# Substitutions in a minibinder against 2-C-methyl-D-erythritol 2,4-cyclodiphosphate synthase

The binder covered a mostly helical surface of 2-C-methyl-D-erythritol 2,4-cyclodiphosphate synthase, where hydrophobic side chains lay among charged ones. All structures and binding outcomes here were predicted by computation, and none was measured.

Target: MFRVGFGQDSHRFSHDPNKKLILGGIEIMEEKGLKGNSDADVVIHAICAAIEQALGRVNFSVYADEMCKDGITDSVEYLKIAIVHMKEDGYKINNLGISIEAKTPKILPIEDKIKNRLVEILDIGKNRIGINATSGKGLTAFGQSEGIQVFAIVSLIKNEKN

Starting 92-residue binder: NEDDEPEDTSGLTGKEKRELVDAKTVSHAFLIGVEDPDKKAQAKRIIRRVLRRFYKGKISKDQAVAALRKRLGALVPGVDVNRLFDFYQPLN

A model of the two together, with the target as the first chain:
């Protein structure tokens, strides 16, 4: 049994100079952070949405908003719940594709760090994670440095019983 | 109240901060399907209190399971306490 999920998230850059930029569970140094009550990890959020969609479940915001009000602002904690849902429903990740639109930061120099962190969180082979990025040639607000948009697509496969 | 300690992490070690986050995350994950908000809030407090004592080494896993079964059984019938320990594992 095979399922596909598609997730999207976007955040504006923050005006708070102390807000850190967190992408895929890693801090990106010397960059503007994204606006949000959580750590605004737009990569993790898109992955959460993709997993829950593939499962036919409500969006992760249902539990993440409560967790955030309770002081849990690390988006990896939201992803842990989506992973639990996936395992409960009897699925594992086959592959994960991530598409990032942003003017800044440049993704290529940090891509390997993001993949390594996602390997750790998701417990899947590095070759099952693909990342691409573009500024979109400046055609959108994201390519004009107003924020970052991420799409994630995940394929899930049913675990074999026994 | 004293059971709902403030989010003052200034005096906590990295391990203690991780334990606090773990207890909170598990309480949210375990109770997503509970519809009654008063029962959900009470169950959340019970889970966090028991887990914090377990993480601090004040009670064993068997004692934590027994306490959760006793206190949650009437409050949220049909809750499987073993699911709490089987599904959620903190990242290292």
């Amino acid at each position: 049994m095979f399922r596909v999920g598609f997730g999207q998230d976007s955040h504006r850059f923050s005006h708070d100079p102390n807000k850190k930029l967190i992408l895929g569970g890693i801090e990106i140094m010397e960059e503007k952070g994204l606006k949000g009550n959580s750590d605004a990890d737009v990569v993790i959020h898109a992955i959460c949405a993709a997993i829950e969609q593939a499962l036919g479940r409500v969006n992760f915001s249902v539990y993440a908003d409560e967790m955030c009000k309770d002081g849990i602002t690390d988006s990896v904690e939201y992803l842990k719940i989506a992973i639990v849902h996936m395992k409960e429903d009897g699925y594992k990740i086959n592959n994960l594709g991530i598409s990032i639109e942003a003017k800044t930061p440049k993704i290529l120099p940090i891509e390997d760090k993001i993949k390594n962190r996602l390997v750790e969180i998701l417990d899947i082979g590095k070759n099952r994670i693909g990342i691409n990025a573009t500024s979109g040639k400046g055609l959108t607000a994201f390519g004009q440095s107003e924020g970052i948009q991420v799409f994630a697509i995940v394929s899930l496969i049913k675990n074999e019983k026994n | 109240n004293e059971d709902d300690e403030p989010e003052d992490t200034s005096g906590l070690t990295g391990k203690e901060k991780r334990e606090l986050v773990d207890a909170k995350t598990v309480s949210h994950a375990f109770l997503i399907g509970v519809e009654d908000p008063d029962k959900k809030a009470q169950a959340k407090r019970i889970i966090r209190r028991v887990l914090r004592r377990f993480y601090k080494g004040k009670i064993s896993k068997d004692q934590a399971v027994a306490a959760l079964r006793k206190r949650l059984g009437a409050l949220v019938p049909g809750v499987d306490v073993n699911r709490l320990f089987d599904f959620y594992q903190p990242l290292n």

Round 1. A29L+A74E changed a helix 1 alanine that touched target I81 and a helix 3 alanine outside the interface. The change was predicted to be neutral for binding and was not kept. L29 reached target V84 as well as I81, and binder R83 settled against target E88, without a net benefit.

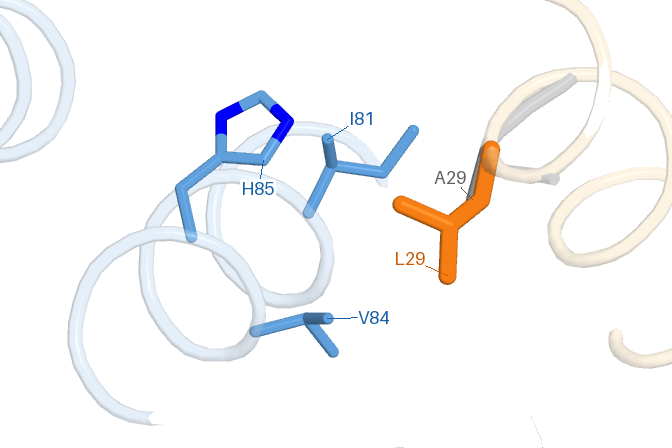
A29L, with the old side chain gray, the new one orange, and target I81, V84 and H85 blue. Throughout, dashed lines are the polar contacts of just the one model drawn; a bond that most other predictions lack is treated as absent in the text.

Round 2. A29L+K70E paired the same substitution beside target I81 with one at a noncontacting helix 3 lysine. The variant behaved as an improved binder in the prediction and became the best design so far. L29 again spanned target I81 and V84, while binder E70 made no lasting contact, so the contacts did not explain the difference from round 1.

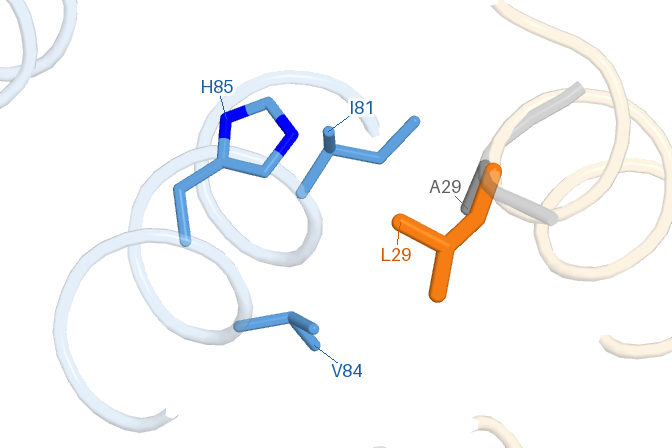
A29L beside target I81, V84 and H85.

Round 3. I32A+L91M replaced the helix 1 isoleucine against target Y63 and the helix 4 leucine against target K80 and I121. Expected binding was far weaker than for the best design so far. Neither new residue held a contact, suggesting that one or both original side chains supplied important hydrophobic packing.

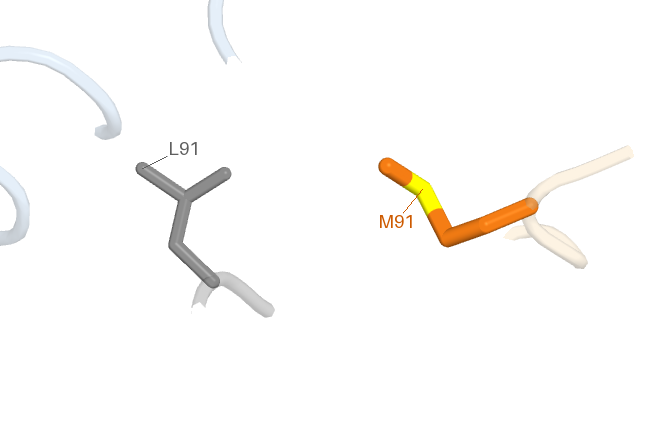
L91M, with the old binder laid onto the new pose and no target residue close enough to draw.

Round 4. P90W+L91Y altered helix 4, where P90 grazed target K80 and L91 lay against target K80 and I121. The modelled variant looked like a much worse binder. Y91 met target K80 and hydrogen-bonded to its backbone, but W90 only brushed target V84 and K87. Binder F87 and Y88 lost packing, perhaps because the added bulk displaced the helix.

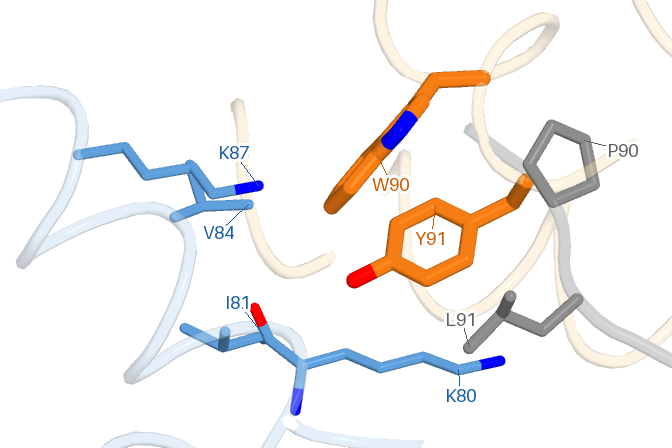
P90W+L91Y near target K80, I81, V84 and K87, with the old binder laid onto the new pose.

Round 5. K40Y+R48Y replaced helix 2 residues that formed salt bridges with target E66 and D70, respectively. The variant was predicted to lose much of its affinity and could not be placed reliably on the target. Removing two positive charges opposite this acidic patch was a plausible cause.

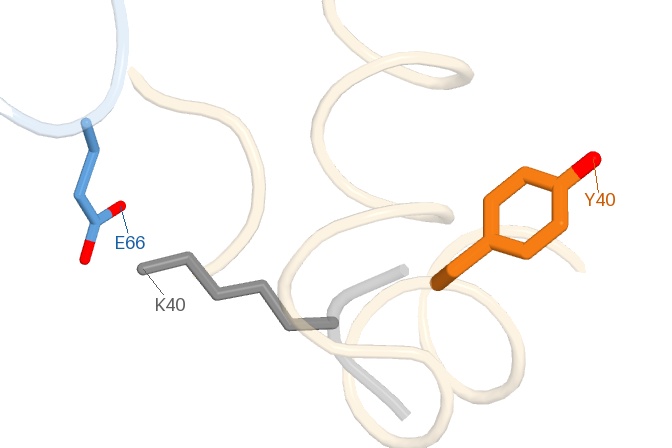
K40Y near target E66, with the variant laid onto the earlier design's pose.

Round 6. R83E+F87Y changed helix 4, where R83 formed a salt bridge with target E88 and F87 rested on target K87 and E88. The pair likely disfavored complex formation, according to the prediction. Y87 retained only the E88 contact, and E83 put a negative charge near that same glutamate, probably replacing attraction with repulsion.

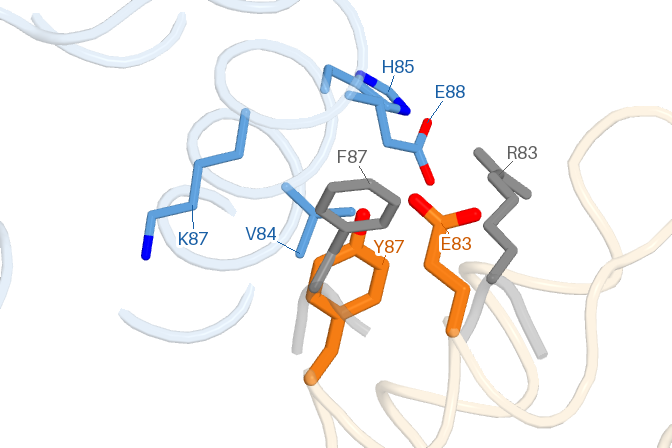
R83E+F87Y beside target V84, H85, K87 and E88.

Round 7. K40R+F87W replaced the lysine paired with target E66 and the phenylalanine against target K87 and E88. The change was predicted to hurt binding severely. R40 lost the salt bridge despite keeping its charge, and W87 only skimmed target V84, K87 and E88. Either larger side chain may have fitted poorly.

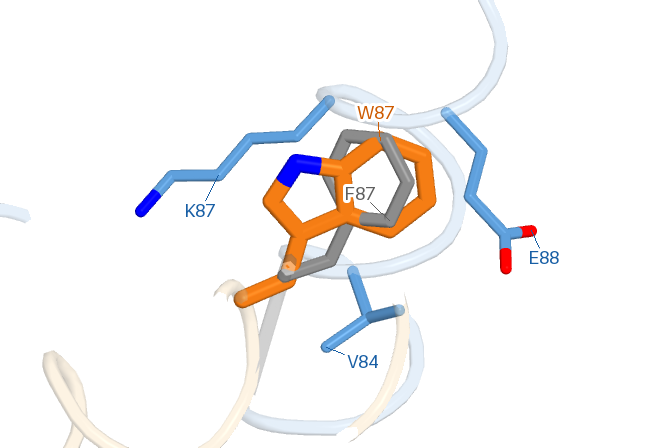
F87W beside target V84, K87 and E88.

Round 8. T25I+R83N replaced a helix 1 threonine, which touched target M67 and I81 and hydrogen-bonded to target E77, and the arginine paired with target E88. The variant behaved as a badly compromised binder in the computation, with no dependable placement. Isoleucine lacks the hydroxyl and asparagine the charge, so either polar loss could have mattered.

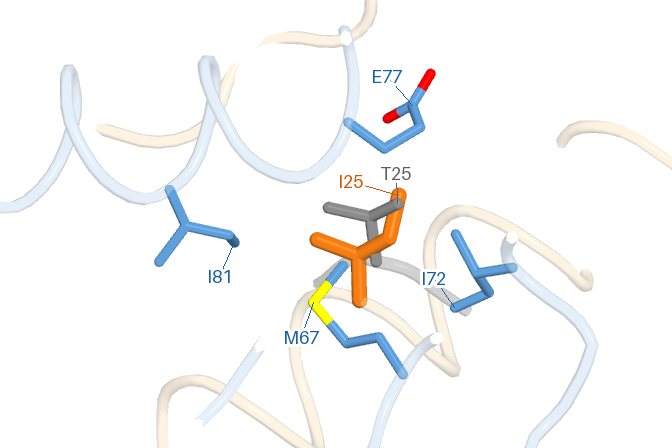
T25I among target M67, I72, E77 and I81.

Round 9. D22S+F87L changed a helix 1 aspartate, paired with target K80 but close to target E77, and the phenylalanine on target K87 and E88. Expected binding was on par with the best design so far, which stayed in place. S22 made no stable contact, and L87 took up target V84 as binder Y88 lost it. Shedding both an attraction and a repulsion at position 22 may have balanced out.

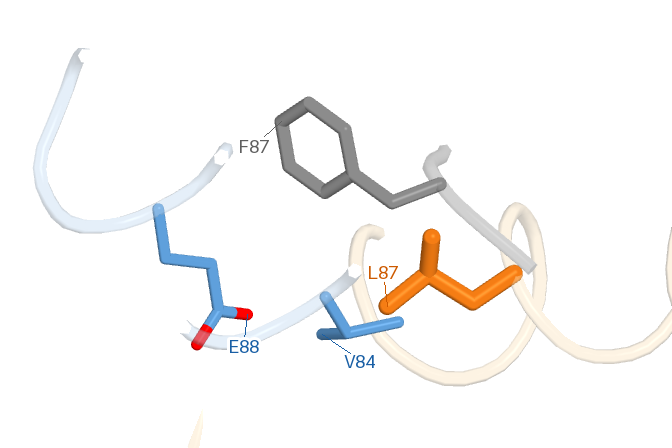
F87L near target V84 and E88, with the old binder laid onto the new pose.

Round 10. V21L+D22P altered the helix 1 valine against target E77 and the aspartate paired with target K80. The modelled variant looked like a far worse binder, and its position was uncertain. Proline lacks a backbone amide hydrogen and may have disrupted the helix, although its effect was not isolated.

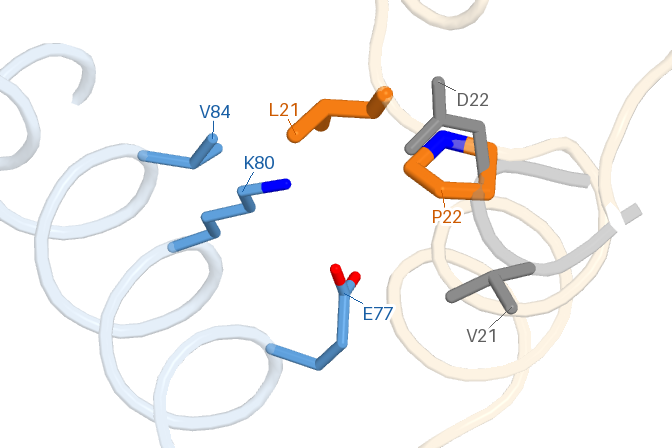
V21L+D22P near target E77, K80 and V84.

Round 11. Y88F+L91V changed the helix 4 tyrosine on target K80 and V84 and the leucine on target K80 and I121. The variant was predicted to lose affinity sharply, and no trustworthy arrangement emerged. The missing hydroxyl, or valine's shorter reach and poorer fit in helices, could have been responsible.

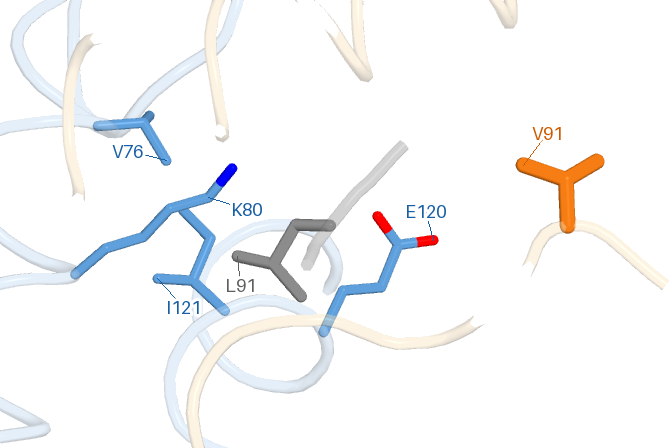
L91V near target V76, K80, E120 and I121, with the variant laid onto the earlier design's pose.

Round 12. A23L+S60D changed a helix 1 alanine and a loop serine, neither in steady contact with the target. By prediction, the pair likely favored complex formation, and it joined A29L+K70E in the best design so far. Neither new residue engaged the target, suggesting an indirect effect. Binder K24 gained a salt bridge to target D70, and binder Y88 traded packing on target V84 for a hydrogen bond to target E77. Both helix 2 salt bridges disappeared.

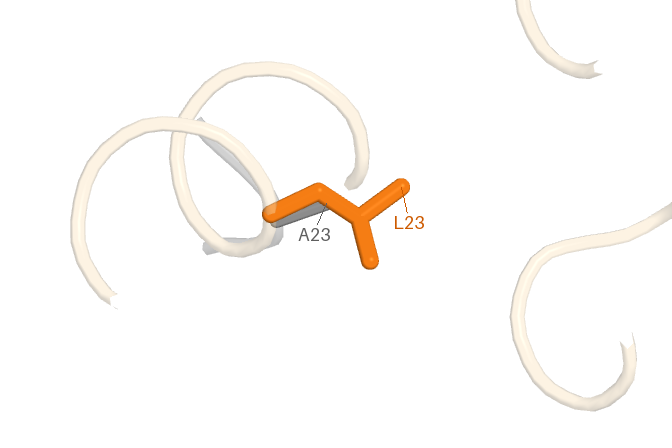
A23L, with no target residue close enough to draw.

Round 13. A41E+F87L replaced a noncontacting helix 2 alanine and the phenylalanine then touching target V84, K87 and E88. The change was computed to hurt binding greatly. E41 stayed off the target, L87 scarcely reached target E88, and binder Y88 lost its hold on target E77 and K80. The helix 2 salt bridges returned but apparently could not offset a loosened helix 4.

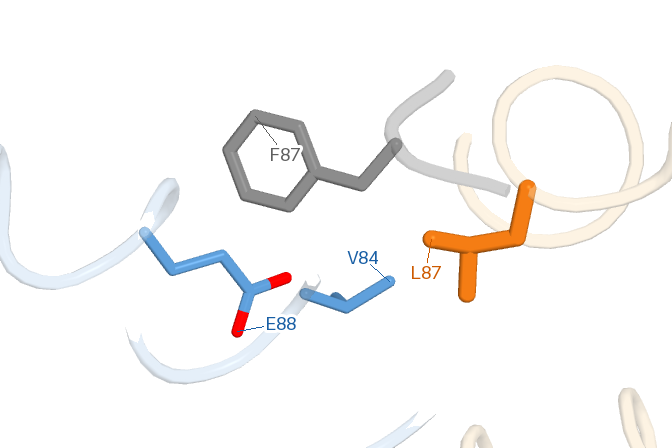
F87L near target V84 and E88, with the old binder laid onto the new pose.

Round 14. D22S+Y55W changed the aspartate near target E77 and a helix 2 tyrosine outside the interface. The variant behaved as a severely compromised binder in the prediction. S22 grazed target E77, and W55 made no lasting contact. Although the helix 2 salt bridges returned, binder K24 lost its bridge to target D70, and binder F87 left target K87. Tryptophan may have disturbed the binder's own packing.

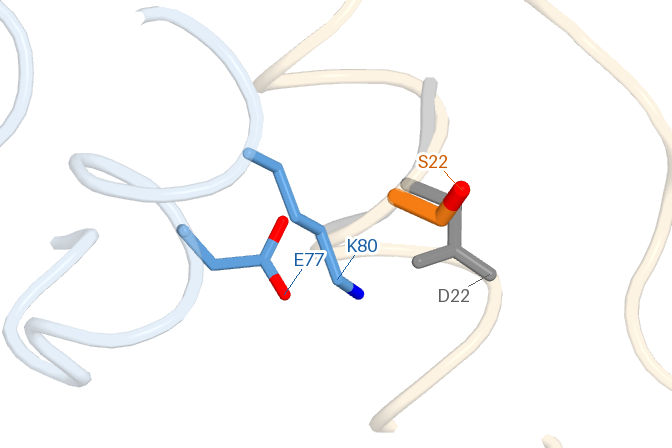
D22S beside target E77 and K80.

Round 15. I32L+Y88H replaced the isoleucine against target Y63 and H85 and the tyrosine hydrogen-bonded to target E77 and K80. Binding was expected to be weaker than for the best design so far. L32 kept only target Y63, and H88 touched target K80 without either hydrogen bond. Altered branching or shorter reach probably loosened the fit.

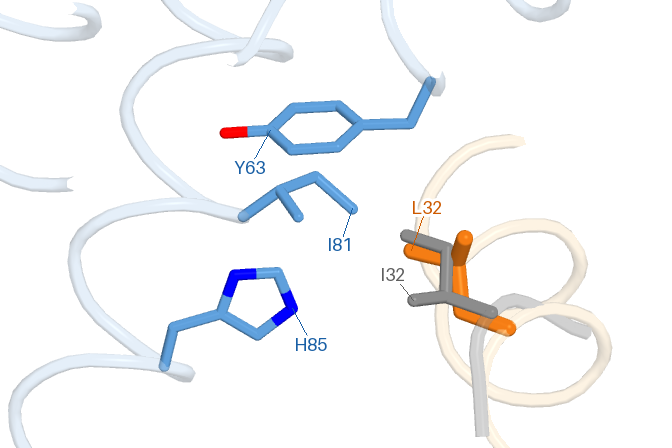
I32L beside target Y63, I81 and H85.

Round 16. R18N+D22S changed a helix 1 arginine, by then without a stable contact, and the aspartate near target E77. The modelled variant looked like a much poorer binder and had no reliable placement. The earlier contacts did not explain the loss.

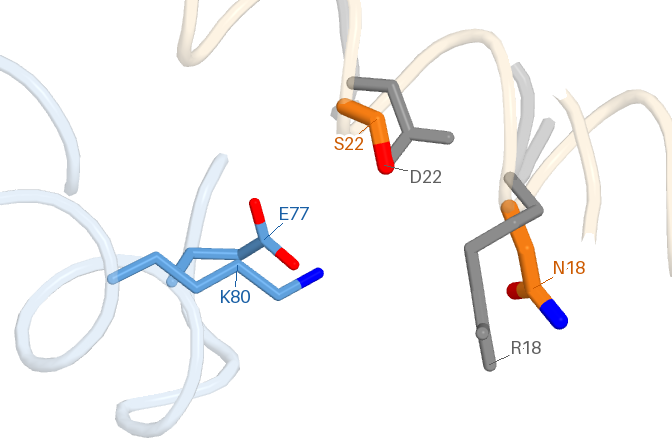
R18N+D22S near target E77 and K80.

Round 17. K24V+P90W replaced the proline grazing target K80 and a helix 1 lysine that touched target I72 and held target D70 by a salt bridge and a backbone hydrogen bond. The variant was predicted to lose a great deal of affinity, with its placement unresolved. Valine could not supply those polar bonds, but P90W, also present in round 4, may have contributed.

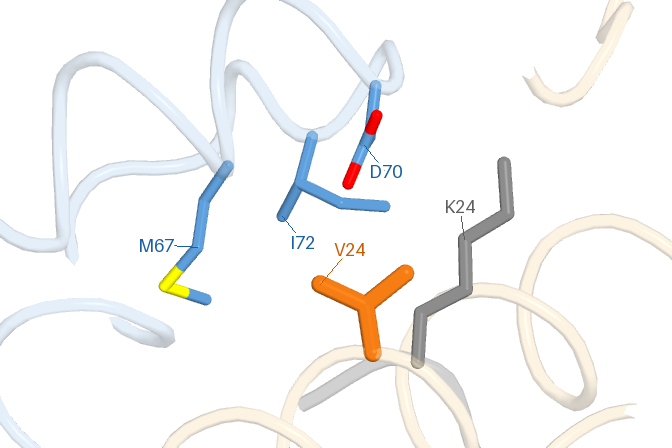
K24V beside target M67, D70 and I72.

Round 18. L51N+F87L changed a noncontacting helix 2 leucine and the phenylalanine on target V84, K87 and E88. The pair was predicted to favor complex formation strongly and was kept. L87 lay against target V84 and E88, while N51 stayed off the target. Binder R83 hydrogen-bonded to the backbone of target E88. Binder L91 reached target I83 and bonded through its own backbone to target K80, which lost its hydrogen bond with binder Y88. Given rounds 9 and 13, the value of F87L appeared to depend on the accompanying substitution.

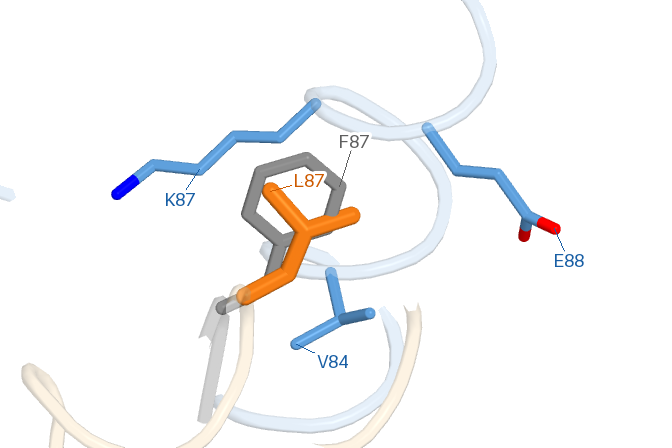
F87L beside target V84, K87 and E88.

The best design overall carried A23L+A29L+L51N+S60D+K70E+F87L. It was predicted to bind far better than the start, with a confidently modelled interface.

Final binder: NEDDEPEDTSGLTGKEKRELVDLKTVSHLFLIGVEDPDKKAQAKRIIRRVNRRFYKGKIDKDQAVAALRERLGALVPGVDVNRLFDLYQPLN

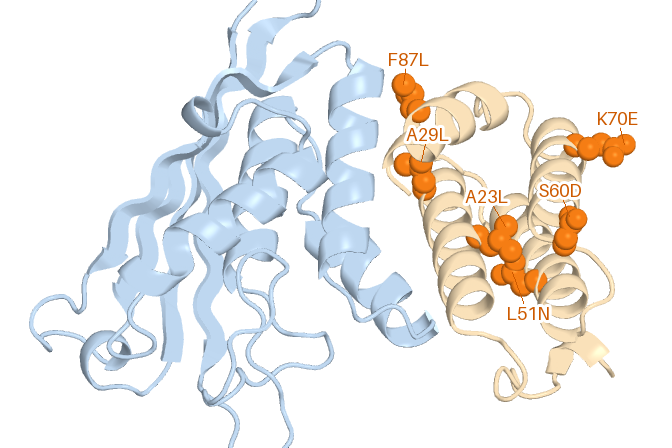
The final complex, with the target pale blue, the binder pale orange, and side chains that differ from the start as orange spheres.

The predictions favored an interface carried by helices 1 and 4. On helix 1, that meant lysine at 24 and histidine at 28 for target D70, threonine at 25 for target E77, leucine at 29 over target I81 and V84, and isoleucine at 32 against target Y63 and H85. On helix 4, it meant arginine at 83 for target E88, tyrosine at 88 and leucine at 91 along target K80, and phenylalanine at 87 or, alongside N51, leucine.

The predictions disfavored variants with an acid facing target E88, proline at 22, tryptophan at 87 or 90, tyrosines replacing the helix 2 charges, or smaller side chains at 24, 32, 88 or 91. Because substitutions came in pairs, these preferences remained inferences, and positions outside the interface also appeared to matter.